# Changing an antibody Fv against a helix-turn-helix protein

The binder covers a mostly helical surface of a helix-turn-helix protein from Alphaproteobacteria: a hydrophobic patch bordered by charged side chains, with a loop from the tail alongside. All structures and binding outcomes here are computed, not measured.

Target: MKTTTGSDDDFETMTPERFRLWRKALGLKQKDAADRLGLKKRMIQYYEKGDRDGRPVEIPKSVRLACFAISSGIDDFNGTGTVVAGAPGQPAPADREPETAGHD

Starting Fv: VH: QVQLVQSGAEVKKPGASVKVSCKASGYTVTAAIAHWVRQAPGQGLEWMGRIITFVNAMKYAPRLQDRVTMTRDTSTSTVYMELSSLRSEDTAVYYCARLDVTDSDDDDYPYYWGQGTTVTVSS VL: DVVMTQSPLSLPVTLGQPASISCKSSQSLLHSNGYNFLNWFQQRPGQSPRRLIYKASNRASGVPDRFSGSGSGTDFTLKISRVEAEDVGVYYCMQDSLTSSTFGQGTRLEIK

This is the structural model for those sequences.
Amino acid sequence: MKTTTGSDDDFETMTPERFRLWRKALGLKQKDAADRLGLKKRMIQYYEKGDRDGRPVEIPKSVRLACFAISSGIDDFNGTGTVVAGAPGQPAPADREPETAGHD
Amino acid sequence: QVQLVQSGAEVKKPGASVKVSCKASGYTVTAAIAHWVRQAPGQGLEWMGRIITFVNAMKYAPRLQDRVTMTRDTSTSTVYMELSSLRSEDTAVYYCARLDVTDSDDDDYPYYWGQGTTVTVSS
Amino acid sequence: DVVMTQSPLSLPVTLGQPASISCKSSQSLLHSNGYNFLNWFQQRPGQSPRRLIYKASNRASGVPDRFSGSGSGTDFTLKISRVEAEDVGVYYCMQDSLTSSTFGQGTRLEIK
Repeated sequence: MKTTTGSDDDFETMTPERFRLWRKALGLKQKDAADRLGLKKRMIQYYEKGDRDGRPVEIPKSVRLACFAISSGIDDFNGTGTVVAGAPGQPAPADREPETAGHD
Repeated sequence: QVQLVQSGAEVKKPGASVKVSCKASGYTVTAAIAHWVRQAPGQGLEWMGRIITFVNAMKYAPRLQDRVTMTRDTSTSTVYMELSSLRSEDTAVYYCARLDVTDSDDDDYPYYWGQGTTVTVSS
Repeated sequence: DVVMTQSPLSLPVTLGQPASISCKSSQSLLHSNGYNFLNWFQQRPGQSPRRLIYKASNRASGVPDRFSGSGSGTDFTLKISRVEAEDVGVYYCMQDSLTSSTFGQGTRLEIK
């Protein structure tokens, strides 16, 4: 009887390290990943640390599925169609960089 | 030093398929992006697509998406590109290129190219 | 799709003189993180390409300092301060969106 110990792509939840490497593979800073996922930058930081104020943080299934969709070139889904990610984006709304530069 | 070694030259007839391999040897990391780029005789470089190996996520050039498939074998550090329904216009040198994603803060990731694989499509 | 347009397409240069290659994109390559996702590659005769410049202005490891990149948004330039015989080849700019990539047509550099 064979054991199932041969593959790292067997069932495993997304680790903080895997989340960080996913983000880096897409060329995203944490704020960019937050914007793409519809989250606050602080949530990205918690996922990459695996901890929030001493409590473990797991990356939600919805976020893990969204990461894969983004990796596959899908930027949004409105229930009937998808928005395909295009060329590198224009700057976000005006408050995007100044607020985060001072208060990470 | 990482070396990317591609499979040997292929001669194919129109309508056939070709599968080109690209194996990374030497020090490698698990997080990589592999691109496939081709160059017809006397022409420039044409991006065909890429695979993010550790996520197993692919994106293909729109002109080729119905005919190209990219896969990987993480245990051998090998990526594959298969192009189906070959035409004479697919005659080219096919390159793999690999960007190794590291946990470095400076984002200066190593970028390597294979030696190229000549695919000739003729009747 | 993002279209990358290089000029000139053919660039004869006298040995020891400077060379300059322009690359224009149909859309801004300036990402929200402040980086321009533009690469420059060199392909010597009979060889695979190699990367010279990443993120528009950063010289890749092992590339001589006579090569430099500049520009932002839609307009980019590769400069060679003093052309050497080994610089003969074709130079390509490439936008490197993680959803797709596009090459310019190439600029063939030759010594007069």

Binder residues carry HC (heavy chain) or LC (light chain), and unprefixed residues are the target's. Numbering is sequential along each chain. The baseline is the best design so far, initially the starting Fv.

## HC F54D, LC L98I

Next to the baseline, this variant is predicted to bind far worse. HC F54 originally rests on L21, W22 and A25, and LC L98 on L26. No reliable pose emerges, but trading a ring for a charge on that hydrophobic patch is a plausible cost.

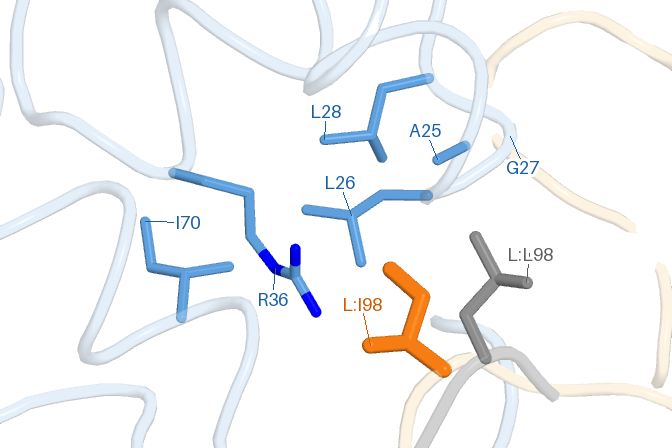
LC L98I overlaid on the baseline pose near L26, with the old side chain gray, the new orange and target residues blue. These views use one predicted model apiece and draw its polar contacts as dashes; the text counts only contacts that most of the models share.

## HC D107E, LC Q27M, LC S28N, LC F37L

For these changes, the model expects binding to hold. The pose shifts, HC D107E gives up the K24 salt bridge, and LC Y35 stops packing against K29. LC M27 meets Q90, perhaps compensating, while LC L37 keeps P88 and LC N28 stays peripheral. The baseline stands.

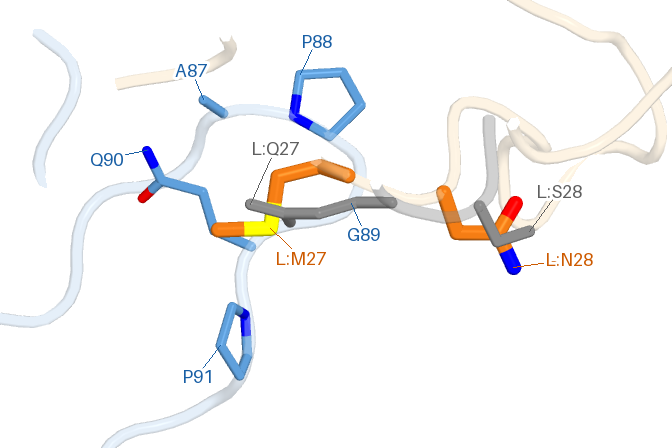
LC Q27M and LC S28N beside P88, G89 and Q90.

## HC I33M, HC F54A, HC V55M, LC H31Y

After these changes, predicted affinity is far lower. The original HC residues cover L21, W22, A25 and F68, while LC H31 meets D32 and P88. The variant cannot be placed confidently; losing the HC F54 ring may again contribute.

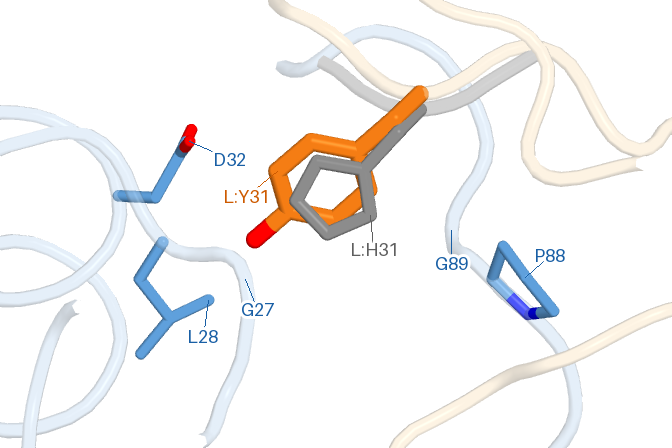
LC H31Y overlaid on the baseline pose near D32 and P88.

## HC V101D, HC S104E, LC S28N, LC N33R

In silico, this variant's affinity declines sharply, and its pose is uncertain. In the baseline, HC V101 lies against K24 and A25, the HC S104 backbone hydrogen-bonds to K24, and LC N33 bonds to the G27 backbone. Burying aspartate against A25 could be costly despite the nearby lysine.

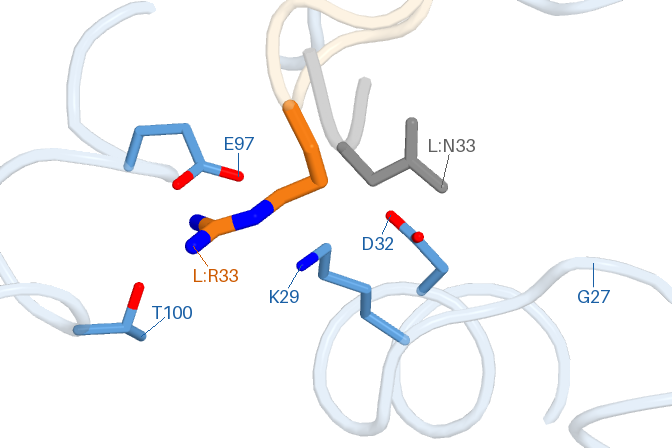
LC N33R overlaid on the baseline pose near G27, K29 and D32.

## HC A57F, HC Y109H, LC F37Y, LC S97N

Seemingly, this variant's computed affinity is far below the baseline's. HC A57 fits against F68 and S71, LC F37 against P88, and LC S97 bonds to the G86 backbone. Larger replacements may crowd these sites, though no dependable pose confirms it.

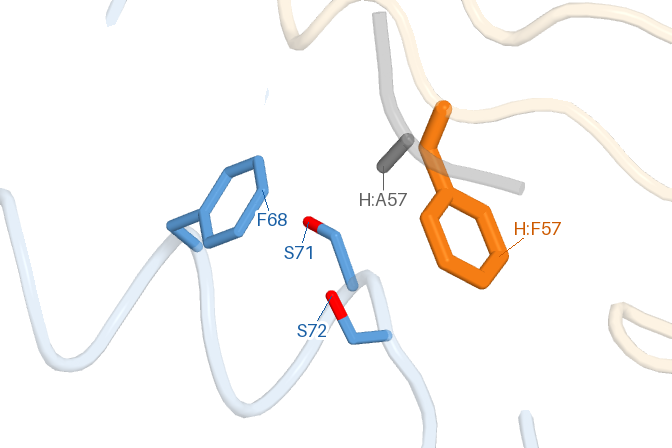
HC A57F beside F68, S71 and S72.

## HC N56M, HC V101Y, LC S28N, LC S32T

As I read the prediction, these changes are a large loss for binding. Of the replaced residues, only HC V101 makes firm contact, with K24 and A25. Tyrosine may be too bulky there, but the new contacts are unresolved.

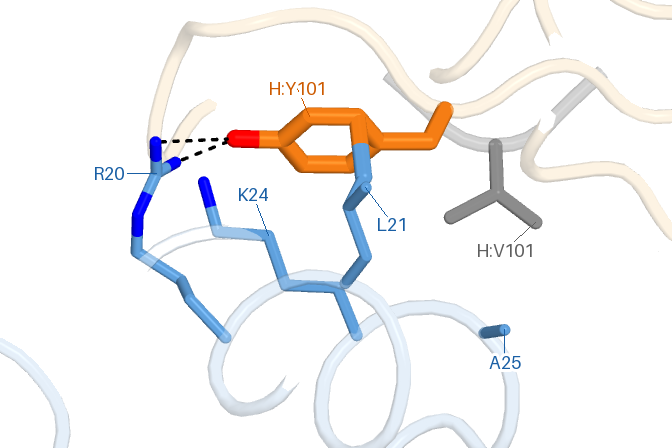
HC V101Y beside L21, K24 and A25.

## HC D105E, LC S28P

Next to the baseline, this variant is predicted to bind about equally well. HC D105 only grazes K24, and LC S28 grazes P88 and Q90; neither replacement makes steady contact. The pose shifts and LC H31 and LC F37 lose their packing against P88, apparently at little cost. Neither change is kept.

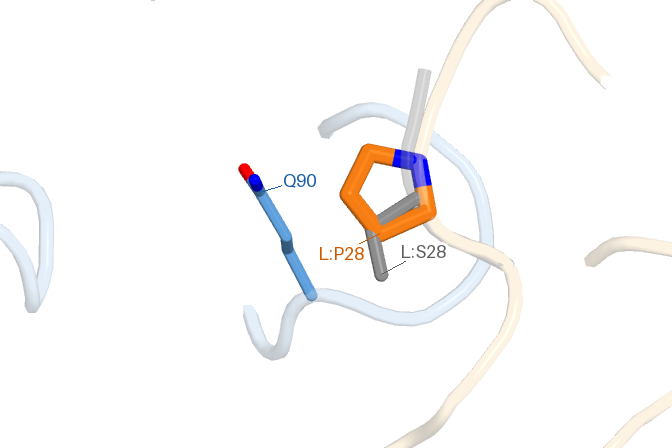
LC S28P near Q90.

## HC A31V, HC R50T, HC A57S, LC H31R

For these changes, the model expects binding to fall. HC R50 hydrogen-bonds to the S71 backbone, which threonine is probably too short to reach. The other changes touch contacts with L21, F68, D32 and P88, and without a trustworthy pose the cause stays open.

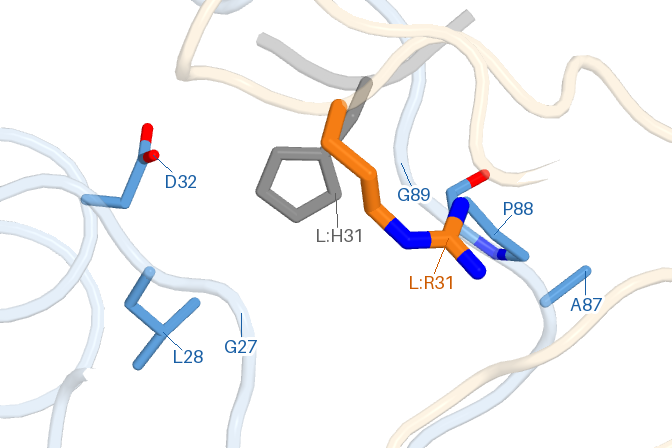
LC H31R overlaid on the baseline pose near D32 and P88.

## LC N33G, LC Y35Q

After this pair, predicted affinity is higher. LC N33 bonds to the G27 backbone, whereas LC G33 uses its own backbone to bond to D32. LC Q35 keeps the tyrosine's packing against K29 without its hydrogen bond.

The pose shifts: LC S32 gains a hydrogen bond to D35, and LC F37 and LC L98 reach L28. Smaller side chains may let the loop settle against the helix, though neither change is tested alone. Both enter the baseline.

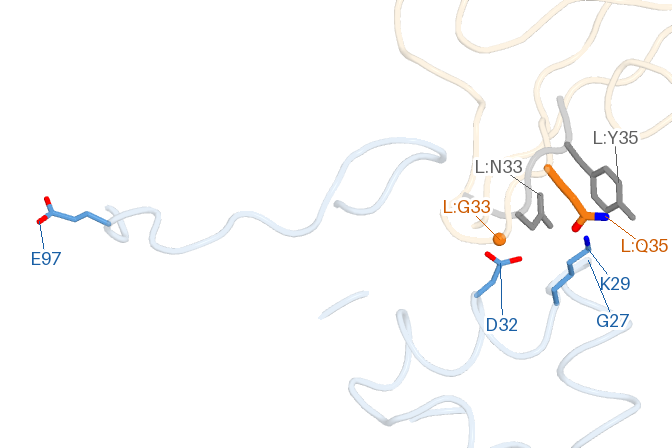
LC N33G and LC Y35Q beside G27, K29 and D32.

## HC R50E, HC K59N, HC S104T, LC T99N

In silico, affinity drops far below the new baseline's, leaving no credible pose. Glutamate cannot donate the hydrogen bond HC R50 gives the S71 backbone, a likely cost. Packing by HC K59 on S72 and G73, and by LC T99 on V84 and A85, may also suffer.

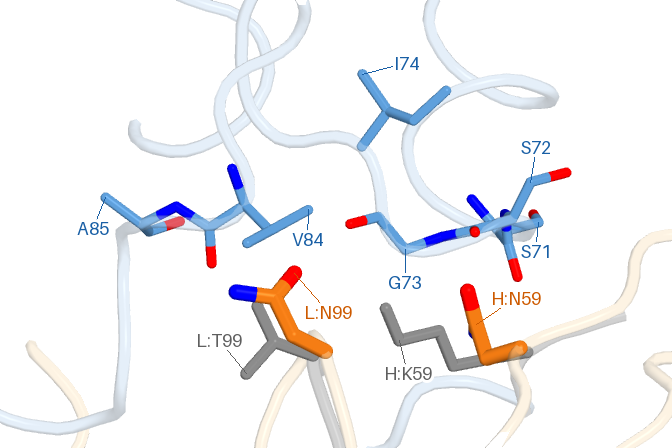
LC T99N and HC K59N overlaid on the baseline pose near S72, G73, V84 and A85.

## HC I52Q, HC F54D, LC L30N, LC T99F

This variant's modelled affinity appears far lower. In this baseline HC I52 meets S71, LC T99 meets V84 and A85, and LC L30 shares a backbone hydrogen bond with G89. HC F54 now merely brushes R18, so with the variant's placement unsettled, the contacts single out no cause.

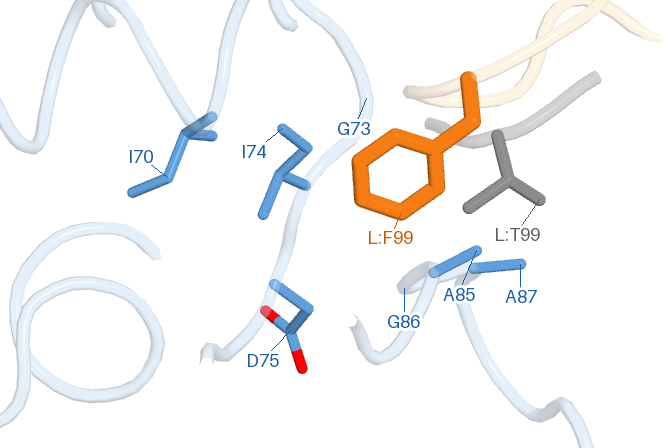
LC T99F beside I70, A85 and G86.

## HC V55Y, HC N56Q, HC K59L, LC L98Y

The way I see it, this set is a predicted gain for binding. HC Y55 keeps valine's contact with F68 and adds packing and a hydrogen bond to S71. LC Y98 retains L26, L28 and R36, reaches I70 and hydrogen-bonds to R36. HC Q56 stays marginal, and HC L59 loosens from S72 and G73.

Elsewhere, LC Q27 gains A87 and LC T99 bonds to the G86 backbone, while HC I52 loses S71 and HC A57 loses F68. Tyrosine plausibly suits these hydrophobic sites with polar rims, but the credit belongs to the set. All four changes carry forward.

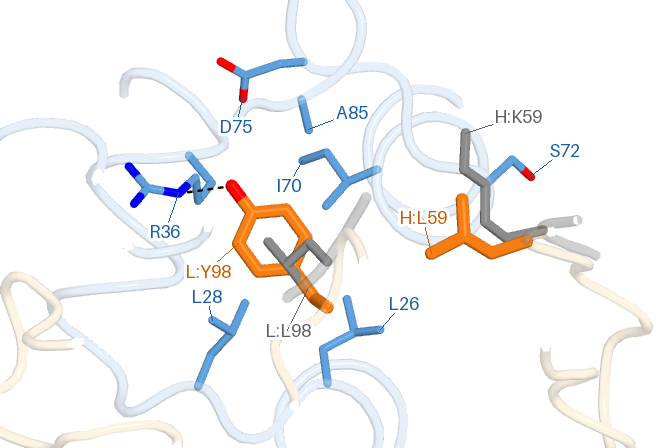
LC L98Y and HC K59L with L26, L28, R36, I70 and S72.

## HC A57W, HC S104K, LC S28Y, LC F37M

Next to the updated baseline, this variant is predicted to bind far worse. HC A57 sits against S71, HC S104 bonds to K24, and LC F37 rests on G27. No clear pose results; tryptophan may crowd the helix, and lysine may repel K24.

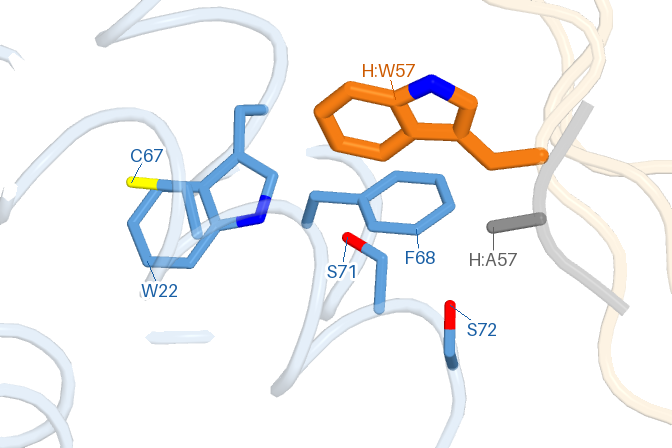
HC A57W beside W22, F68 and S71.

## HC D103W, LC L30I

For this pair, the model expects binding to fall. HC W103 trades a salt bridge with R20, and an unfavorable approach to E17, for packing on E17, R20 and L21. HC D105 takes over the bridge. LC I30 loses a faint touch on P88, and neighboring contacts with G86, A87 and P88 disappear, so the cost may lie along the tail.

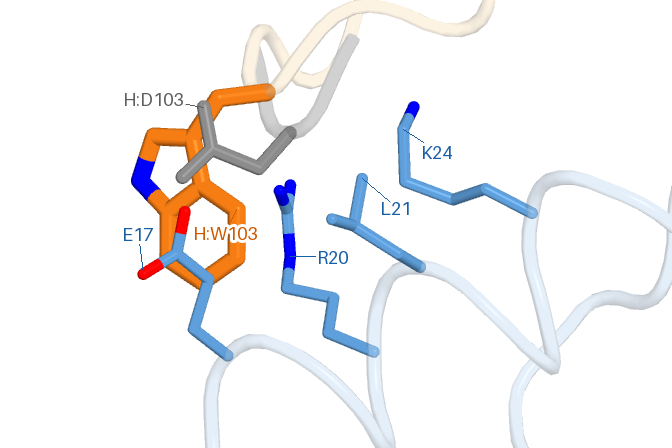
HC D103W beside E17, R20 and L21.

## HC Q56N, HC T102S, LC H31K, LC Y98L

After these changes, predicted affinity is about the same. LC L98 loses I70 and the R36 hydrogen bond, LC K31 leaves P88, and both HC sites remain marginal. HC A57 regains F68 as the pose shifts. Tyrosine at LC 98 thus looks dispensable in this combination. The baseline is retained.

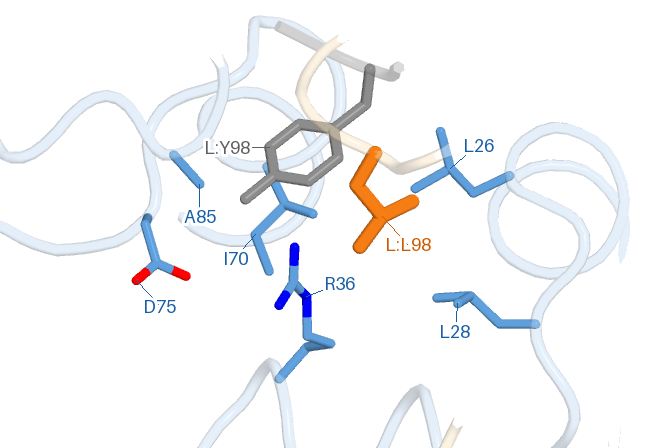
LC Y98L beside L26, L28, R36 and I70.

## HC R50S, LC L29V, LC S32N, LC G33Y

In silico, this variant's affinity declines steeply. In the baseline, LC S32 bonds to D32 and D35, LC G33 to D32 and HC R50 to S71, while LC L29 rests on P88. Crowding the loop or losing the arginine could explain it, though the pose is unresolved.

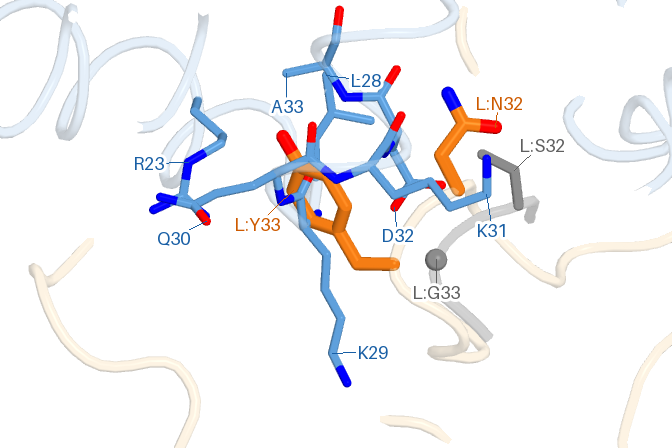
LC G33Y and LC S32N overlaid on the baseline pose near K29, K31 and D32.

## HC L59H, LC F37T

Seemingly, this pair leaves computed affinity far lower. HC L59 only skims S72 and G73, and LC F37 lies on G27. Threonine may fill that space less well than phenylalanine or leucine, but these modest contacts, with no reliable new pose, hardly explain so large a loss.

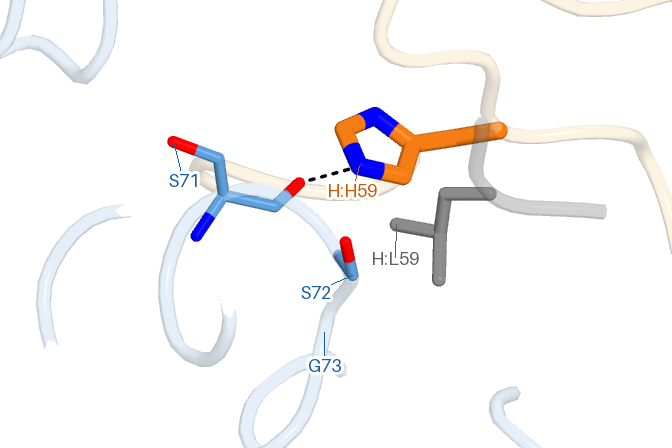
HC L59H beside S71, S72 and G73.

## LC S28G, LC G33A

To my eye, the prediction makes this pair a non-event for binding. LC G28 stays peripheral, while LC A33 preserves the backbone bond to D32 and adds packing on K29. Salt bridges to R20 and K29 appear elsewhere and the LC T99 bond to G86 goes, with no clear net benefit. Neither change is adopted.

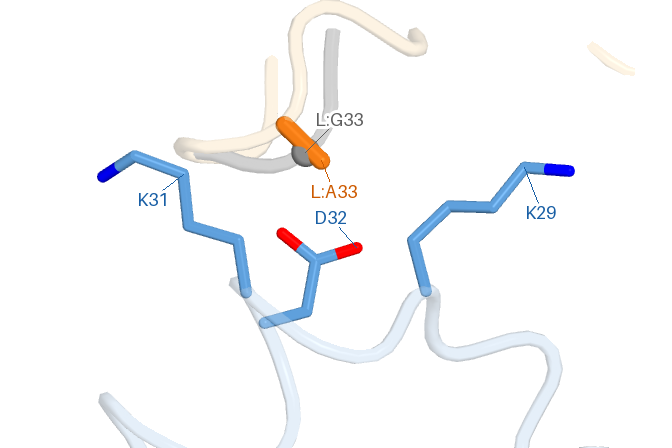
LC G33A beside K29, K31 and D32.

## The resulting design

The best design carries HC V55Y, HC N56Q, HC K59L, LC N33G, LC Y35Q and LC L98Y. It is predicted to bind far better than the start, with moderate confidence in the modelled interface.

Final Fv: VH: QVQLVQSGAEVKKPGASVKVSCKASGYTVTAAIAHWVRQAPGQGLEWMGRIITFYQAMLYAPRLQDRVTMTRDTSTSTVYMELSSLRSEDTAVYYCARLDVTDSDDDDYPYYWGQGTTVTVSS VL: DVVMTQSPLSLPVTLGQPASISCKSSQSLLHSGGQNFLNWFQQRPGQSPRRLIYKASNRASGVPDRFSGSGSGTDFTLKISRVEAEDVGVYYCMQDSYTSSTFGQGTRLEIK

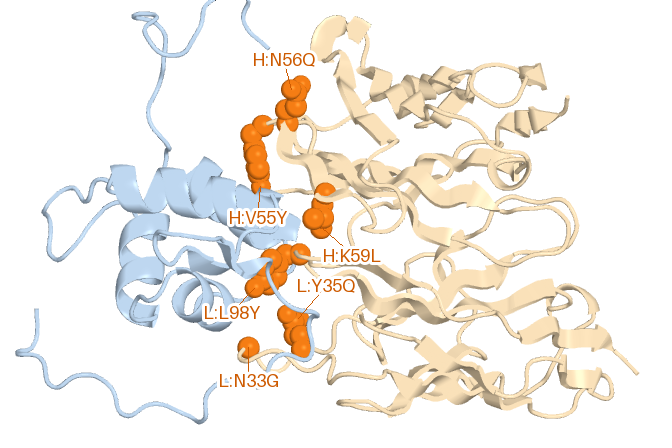
The whole complex, with the target pale blue, the binder pale orange and changed side chains as orange spheres.

## What this target wants

The predictions favor hydrophobic cover of L21 and A25 from HC I33, HC F54 and HC V101. Around F68 and S71, they favor tyrosine at HC 55, a small residue at HC 57 and the long hydrogen-bond donor HC R50. HC D103 and HC D107 pair with R20 and K24, although the latter bridge appears expendable.

Against D32 and D35, they favor a compact loop, with serine at LC 32 and glycine or alanine at LC 33. Tyrosine or leucine at LC 98 covers L26 and L28, a sizeable hydrophobic residue suits LC 37, and LC T99 meets the tail at A85 and G86.

The changes to avoid are removing the HC F54 ring, replacing HC R50, putting charge or bulk at HC 101, and placing large aromatics at HC 57 or LC 33. Each accompanies a predicted loss, always alongside other changes, so these preferences remain inferences.